Side-chain replacements in a minibinder against a Micrococcales Dabb family protein

The target is a Dabb family protein from Micrococcales: MSAGALIRAPIDRRVQDRRVTEPTPPERPVVHVVLTRWKPDAPADALESMRARTRRFPVTVPGVLGVVEGPSSSPEGLEAGYTWALVVTFRDARARDAYLTHPAHLPVAEVIGEFAERLVVFDLDG

The starting binder is: RYRIFIYHDSDGNYRLLFVERDDEGETYVDIRVPARNQEEAREIARRIARRLGIREENVFPAA

The two are predicted to dock like this:
């Protein structure tokens, strides 16, 4: 009884909720932007260690396509007091969501949470 | 020691990630909280932290 090529999809699709099995939407990159102004007493070595961790995100965090971080180089003087930016590009929103609780990211979030006196997080789809 | 990270998932839920970090590794507990916005989630997190003996300085946005 090896009919093999069975037409089973209709039944399995209804039982498994067709919407859950639908094709994954096309990848749409997410650009995650973080701006900080540091407390006056933020330890320089803690900040540098955190920055070094962010530069490793393409290796340590699945779905990170790239990282750019650092102080403003703008000549316009329109930073509004923010002194550091982190820009992480993700393959898609799922990768960005997983990053928020990823072990490689949490030490970075801790330093930001402890030492940023101002924080902006701004995500945009690419 | 314990840290609490506040985040908002793509399903619209505010969640708290509890992390204990020591020499042997890290352990994680993740819960949903009934918050309508970031400020409410932060207040809930601070209340939970107080009851568990976690310092309020160890409550962070996930950023």
């Amino acid at each position: 009884m090896s009919a093999g090529a069975l037409i089973r999809a209709p039944i399995d699709r209804r039982v498994q909720d067709r919407r859950v099995t639908e094709p994954t939407p096309p990848e749409r990159p997410v650009v995650h932007v973080v701006l900080t102004r540091w407390k006056p007493d933020a330890p320089a070595d803690a900040l540098e260690s955190m920055r070094a961790r962010t530069r490793r995100f393409p290796v340590t965090v699945p779905g990170v396509l790239g990282v750019v971080e650092g102080p403003s180089s703008s000549p316009e003087g329109l930073e509004a007091g923010y002194t550091w930016a982190l820009v992480v590009t993700f393959r898609d929103a799922r990768a960005r969501d997983a990053y928020l609780t990823h072990p490689a990211h949490l030490p970075v979030a801790e330093v930001i949470g402890e030492f940023a006196e101002r924080l902006v997080v701004f995500d945009l789809d690419g | 020691r314990y840290r609490i990270f506040i985040y908002h998932d793509s399903d619209g839920n505010y969640r708290l990630l509890f992390v204990e970090r020591d020499d042997e590794g890290e352990t994680y507990v993740d819960i949903r909280v009934p918050a309508r916005n970031q400020e409410e989630a932060r207040e809930i997190a601070r209340r939970i932290a107080r009851r568990l003996g976690i310092r309020e300085e160890n409550v962070f946005p996930a950023a």

All structures and outcomes here are computed predictions, and experiments might show otherwise.

After the replacements R to H at position 15 and V to L at position 29, the binder is predicted to bind about as before. Neither strand position keeps contact with the target in either form, and the starting design remains the running best.

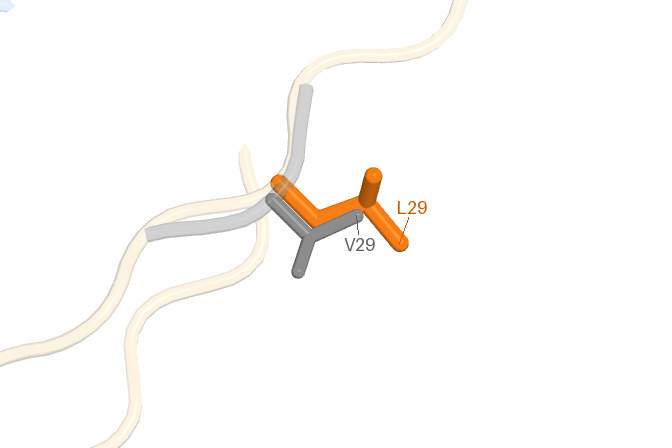
V to L at position 29, with the old side chain gray and the new orange; target residues, blue in other close-ups, are too distant to appear. Dashes in these pictures mark polar contacts in a single prediction; the text goes by what most predictions agree on, which may be fewer bonds.

When R to K at position 3, S to K at position 10 and F to R at position 60 are introduced, predicted binding declines sharply. Originally, binder R3 forms a salt bridge with target E110, S10 hydrogen-bonds to target D97, and F60 lies against the target helix at E110, G113 and E114. The variant cannot be placed reliably, so the responsible change is unknown.

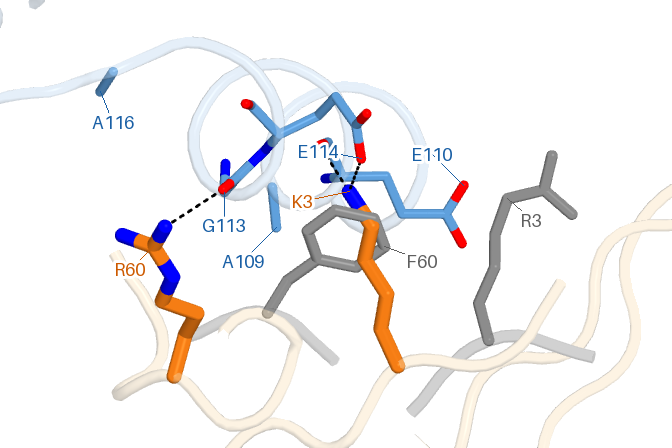
F to R at position 60 and R to K at position 3, with target E110, G113 and E114.

Were the binder to take on D to N at position 9, Y to F at position 28 and V to L at position 29, the expected result would be much stronger binding. Loop residue N9 rests against target D97, whereas D9 has no lasting contact; removing a negative charge plausibly relieves repulsion, though no variant isolates this. F28 loses the tyrosine's faint contact with target P103 and L106, and L29 stays off the interface. All three replacements are carried forward.

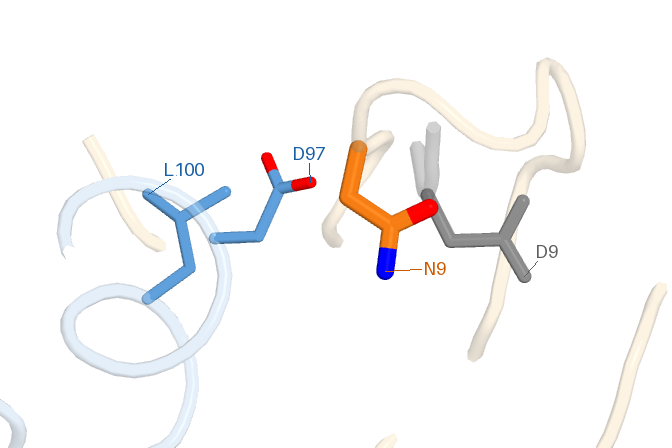
D to N at position 9, with target D97 and L100.

Carrying F to H at position 60 and A to H at position 63, the binder forms a far weaker modelled interaction than the running best. H60 keeps the phenylalanine's partners, while terminal H63 gains backbone hydrogen bonds and packs against target A109, I112 and L119. However, the binder shifts and its A62 loses a backbone hydrogen bond to target H105, which may offset those gains.

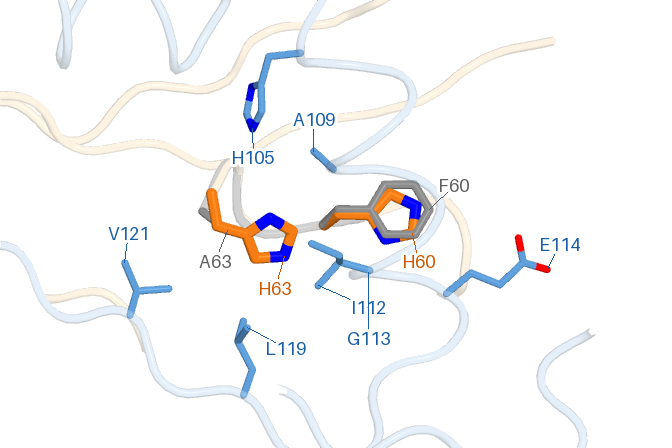
A to H at position 63 and F to H at position 60, with the old binder overlaid on the new pose near target H105, I112 and G113.

The pair S to Y at position 10 and A to Q at position 63 greatly weakens predicted affinity. No dependable pose emerges. In the running best, S10 hydrogen-bonds to target D97, an arrangement that a bulky ring may disrupt.

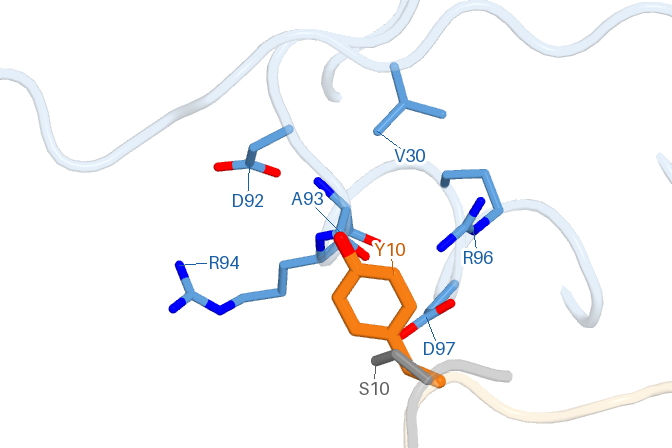
S to Y at position 10, overlaid on the earlier pose near target A93, R96 and D97.

After H to R at position 8 and A to V at position 63, the binder is predicted to bind more tightly. Position 8 only grazes target L100 either way. Where A63 makes glancing contacts, V63 nestles against target A109, I112, L119 and V121, with backbone hydrogen bonds to target Y99 and H105. A compact, branched side chain appears to suit this hydrophobic patch. Both replacements are kept.

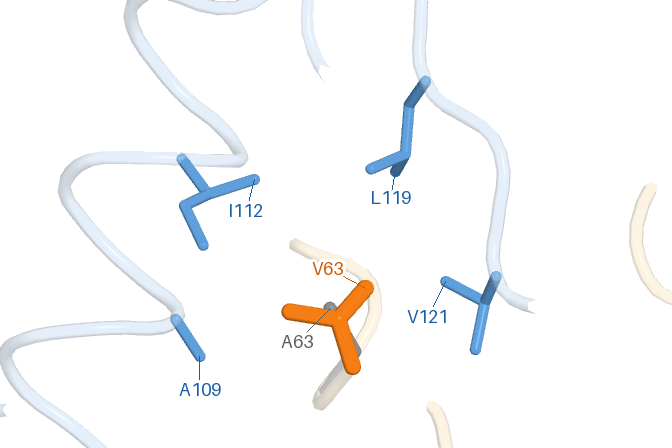
A to V at position 63, with target A109, I112, L119 and V121.

When R to E at position 3 and F to I at position 5 enter the running best, modelled binding falls steeply. The binder's R3 salt bridge gives way to a like charge beside target E110. F5 covers target L106, A109 and E110, whereas I5 only brushes L106. Both repulsion and lost packing probably contribute.

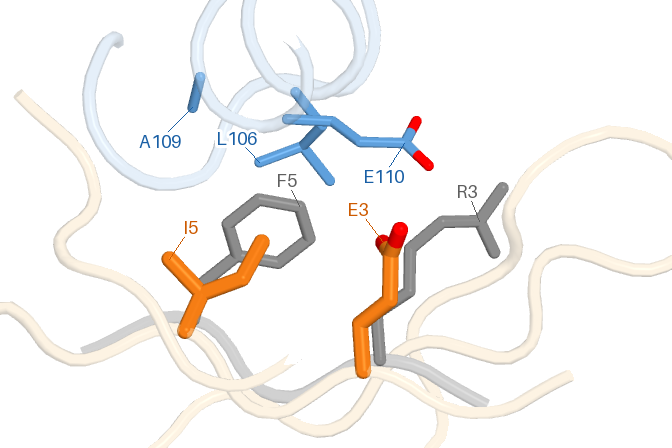
F to I at position 5 and R to E at position 3, with target L106, A109 and E110.

Were the binder to adopt F to Y at position 60 and A to M at position 62, a loss of binding would be expected. Y60 no longer rests on target E110. M62 lies against target L100 and H105, but binder positions 62 and 63 both lose their backbone hydrogen bonds to H105, suggesting that the longer side chain displaces the tail.

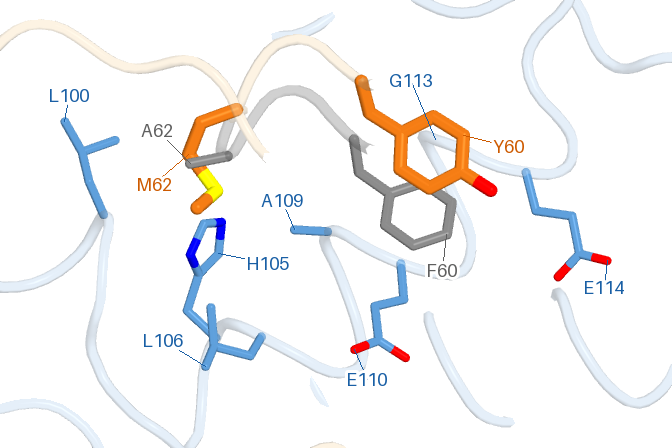
F to Y at position 60 and A to M at position 62, with target L100, H105, E110 and G113.

Carrying S to F at position 10 and F to I at position 60, the binder is predicted to interact much more weakly. Its placement is uncertain, but phenylalanine lacks the hydroxyl that binder S10 offers target D97, and isoleucine has no flat ring to lay against the target helix.

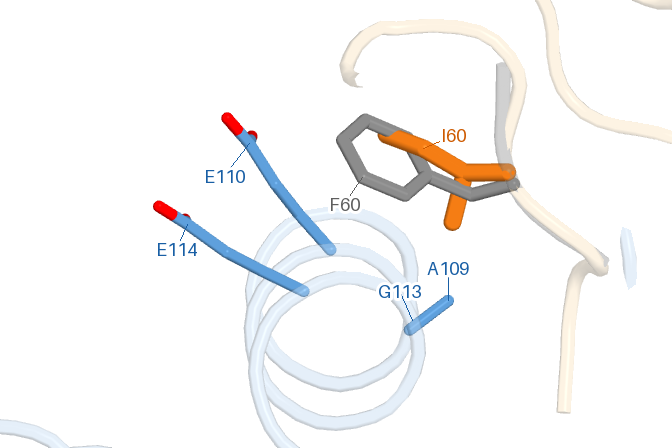
F to I at position 60, overlaid on the earlier pose near target E110, G113 and E114.

The pair I to E at position 48 and P to L at position 61 improves predicted affinity. Helix position 48 stays off the interface, and L61, like the proline, only skims target A109 and L119. Binder F60 and V63 even lose packing against target E114 and L119, respectively, so the contacts do not explain the gain. Removing proline may favor the strand that leads into the tail. This variant becomes the running best.

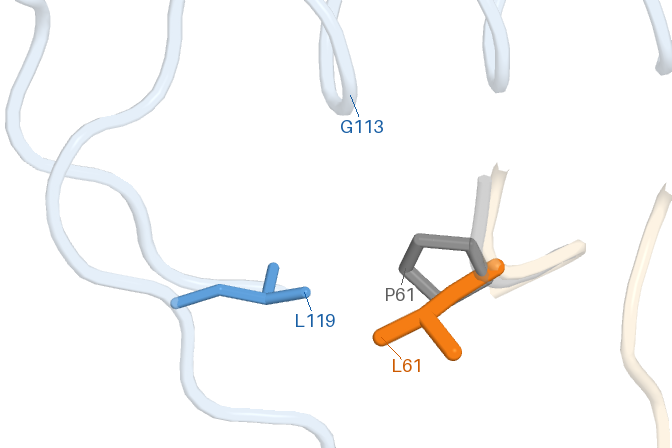
P to L at position 61, with target G113 and L119.

After L to F at position 17, D to T at position 22 and R to K at position 32, the binder is expected to bind about as well. Strand residue F17 meets target T101 and L106 as leucine does, and the other two positions make no stable contact. Binder R1 loses its salt bridge to target E110, and F60 its packing against target G113, without evident net cost.

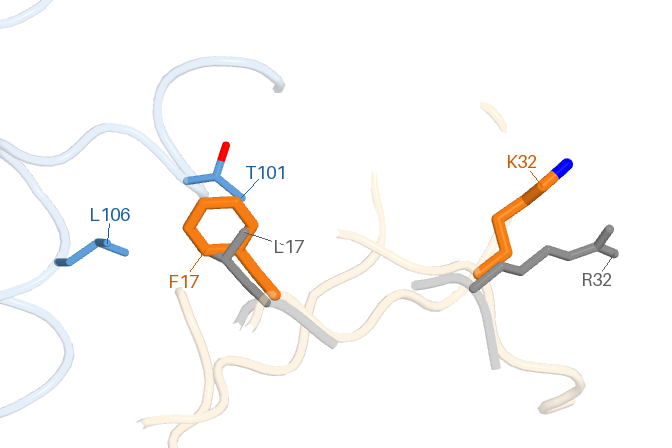
L to F at position 17 and R to K at position 32, with target T101 and L106.

When L to F at position 17, R to P at position 55 and V to I at position 59 are introduced, computed binding holds steady. The pose moves, yet F17 still reaches target T101 and L106, and positions 55 and 59 remain outside the interface.

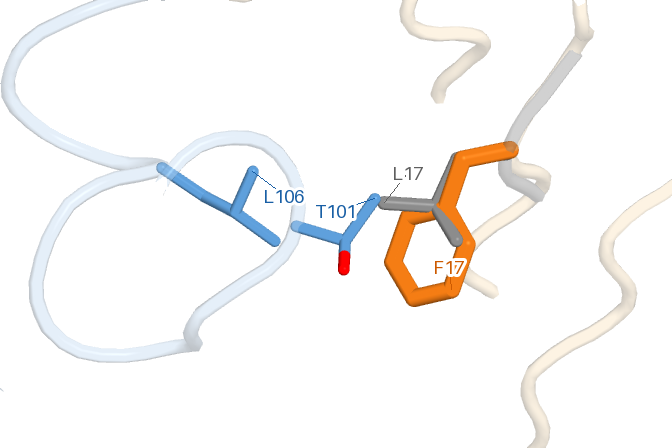
L to F at position 17, with the old binder overlaid on the new pose near target T101 and L106.

Were the binder to take on just L to F at position 17 and R to K at position 32, essentially no change in binding would be predicted. Position 17 again keeps its partners despite a shifted pose, so either hydrophobic side chain seems to serve. The running best retains L17.

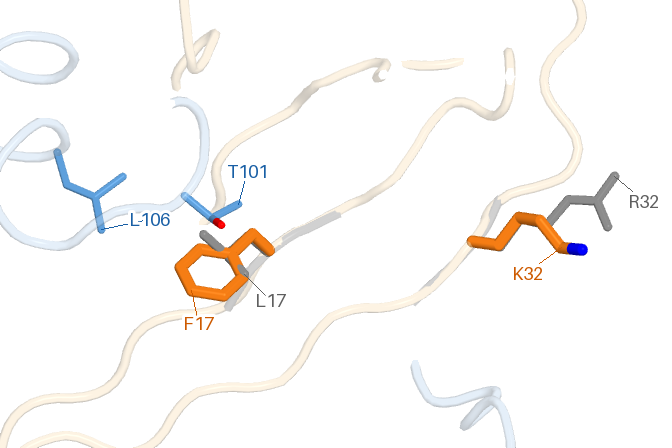
L to F at position 17 and R to K at position 32, with the old binder overlaid on the new pose near target T101 and L106.

Carrying F to L at position 5 and A to R at position 62, the binder forms a far weaker predicted interaction. Without a reliable pose, the explanation is tentative: leucine may cover less of the target helix, and arginine may crowd target L100 and H105.

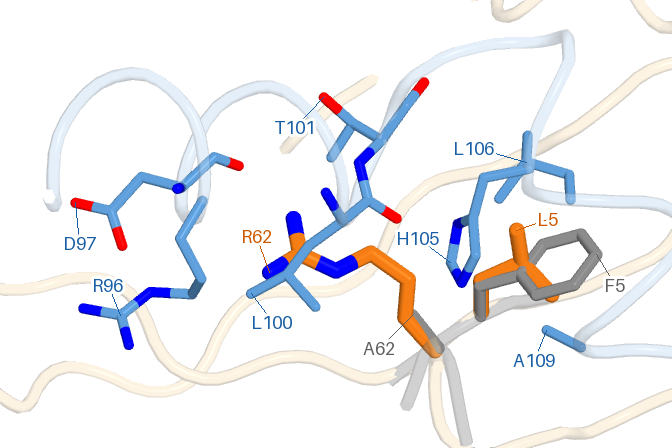
A to R at position 62 and F to L at position 5, overlaid on the earlier pose near target L100, H105 and L106.

The combination of R to Y at position 8, E to Y at position 24 and F to Y at position 60 weakens predicted affinity. Positions 8 and 60 keep their contacts. Where E24 only grazes target P103, Y24 lies across target P103, L106, P107 and E110 and hydrogen-bonds to E110. Binder A62, however, loses its backbone hydrogen bond to target H105, which may matter more than the added surface.

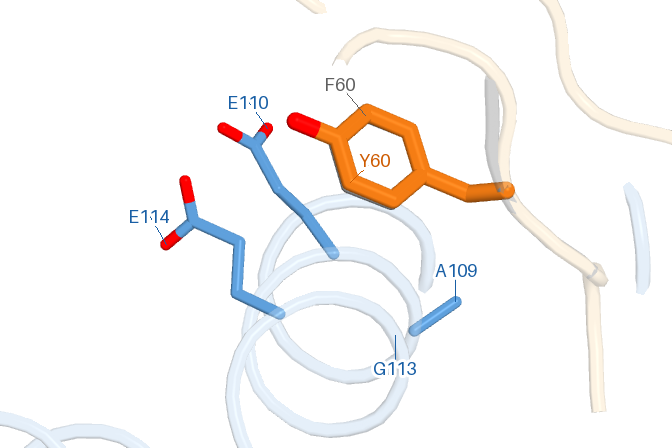
F to Y at position 60, with target A109, E110, G113 and E114.

After F to K at position 60, L to F at position 61 and A to M at position 62, the binder is predicted to bind far more loosely. K60 hydrogen-bonds to the backbone of target G113 but leaves E110, and F61 has no lasting contact. M62 adds packing, yet the tail again loses its backbone hydrogen bonds to target H105. Binder R1 also loses its salt bridge, and L17 its packing against target L106.

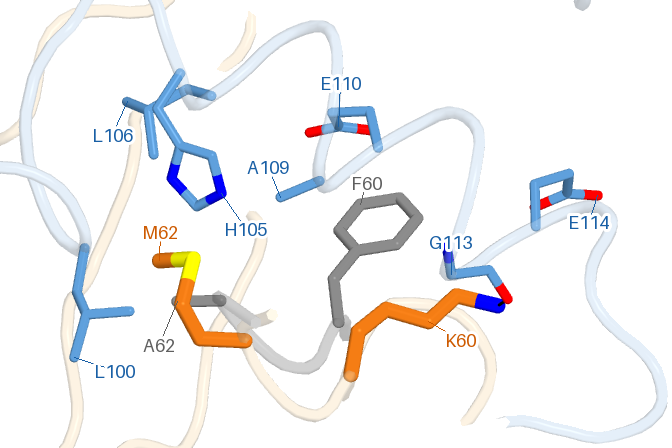
A to M at position 62 and F to K at position 60, with target L100, H105, E110 and G113.

When F to L at position 5 and G to L at position 25 are introduced, predicted binding drops markedly. Both leucines meet target L106, but L5 misses target A109 and E110, and binder A62 loses its bond to target H105. The aromatic ring's reach appears hard to replace.

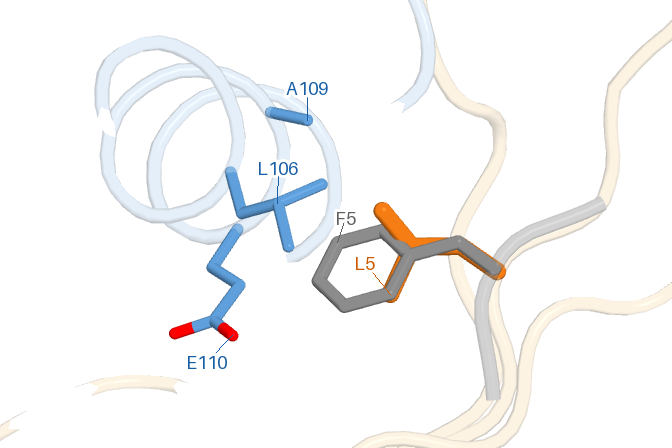
F to L at position 5, with target L106, A109 and E110.

Were the binder to adopt F to Y at position 60, A to G at position 62 and V to A at position 63, the expected result would be a large loss of binding. Y60 adds contact with target E114, but G62 lets go of target L100 and H105. A63 trades target A109 and V121 for L119, and its backbone bonds to target H32 instead of H105. The smaller, more flexible tail probably anchors less well.

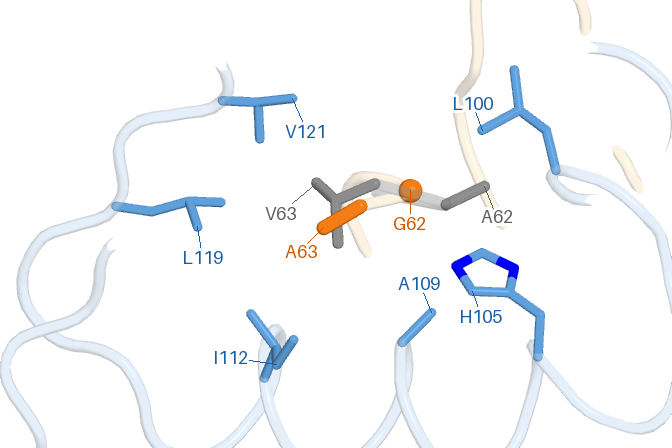
V to A at position 63 and A to G at position 62, with target L100, H105, I112 and V121.

The best design overall, predicted to bind far better than the start, carries R8, N9, F28, L29, E48, L61 and V63: RYRIFIYRNSDGNYRLLFVERDDEGETFLDIRVPARNQEEAREIARREARRLGIREENVFLAV

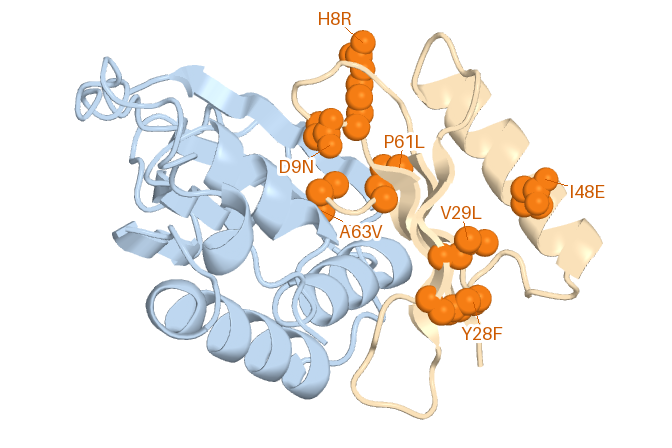
The final complex, with the target pale blue, the binder pale orange and side chains that differ from the start as orange spheres.

The predictions favor a binder that lays phenylalanines at positions 5 and 60 along the target helix from L106 to G113, with arginines at positions 1 and 3 facing target E110. Binder position 17 accepts leucine or phenylalanine against target T101 and L106, while binder Y7 covers target L100 and T101. Near target D97, neutral polar residues such as N9 and S10 are preferred. The favored tail has alanine at position 62 and valine at position 63, keeping backbone hydrogen bonds to target H105 while filling the patch at target A109, I112 and V121.

Because the replacements come in groups, individual preferences remain inferences. The predictions argue against acidic residues facing target D97 or E110, aliphatic substitutes for binder F5, large side chains at positions 10 and 62, glycine at position 62, and every substitute tried for binder F60, even tyrosine.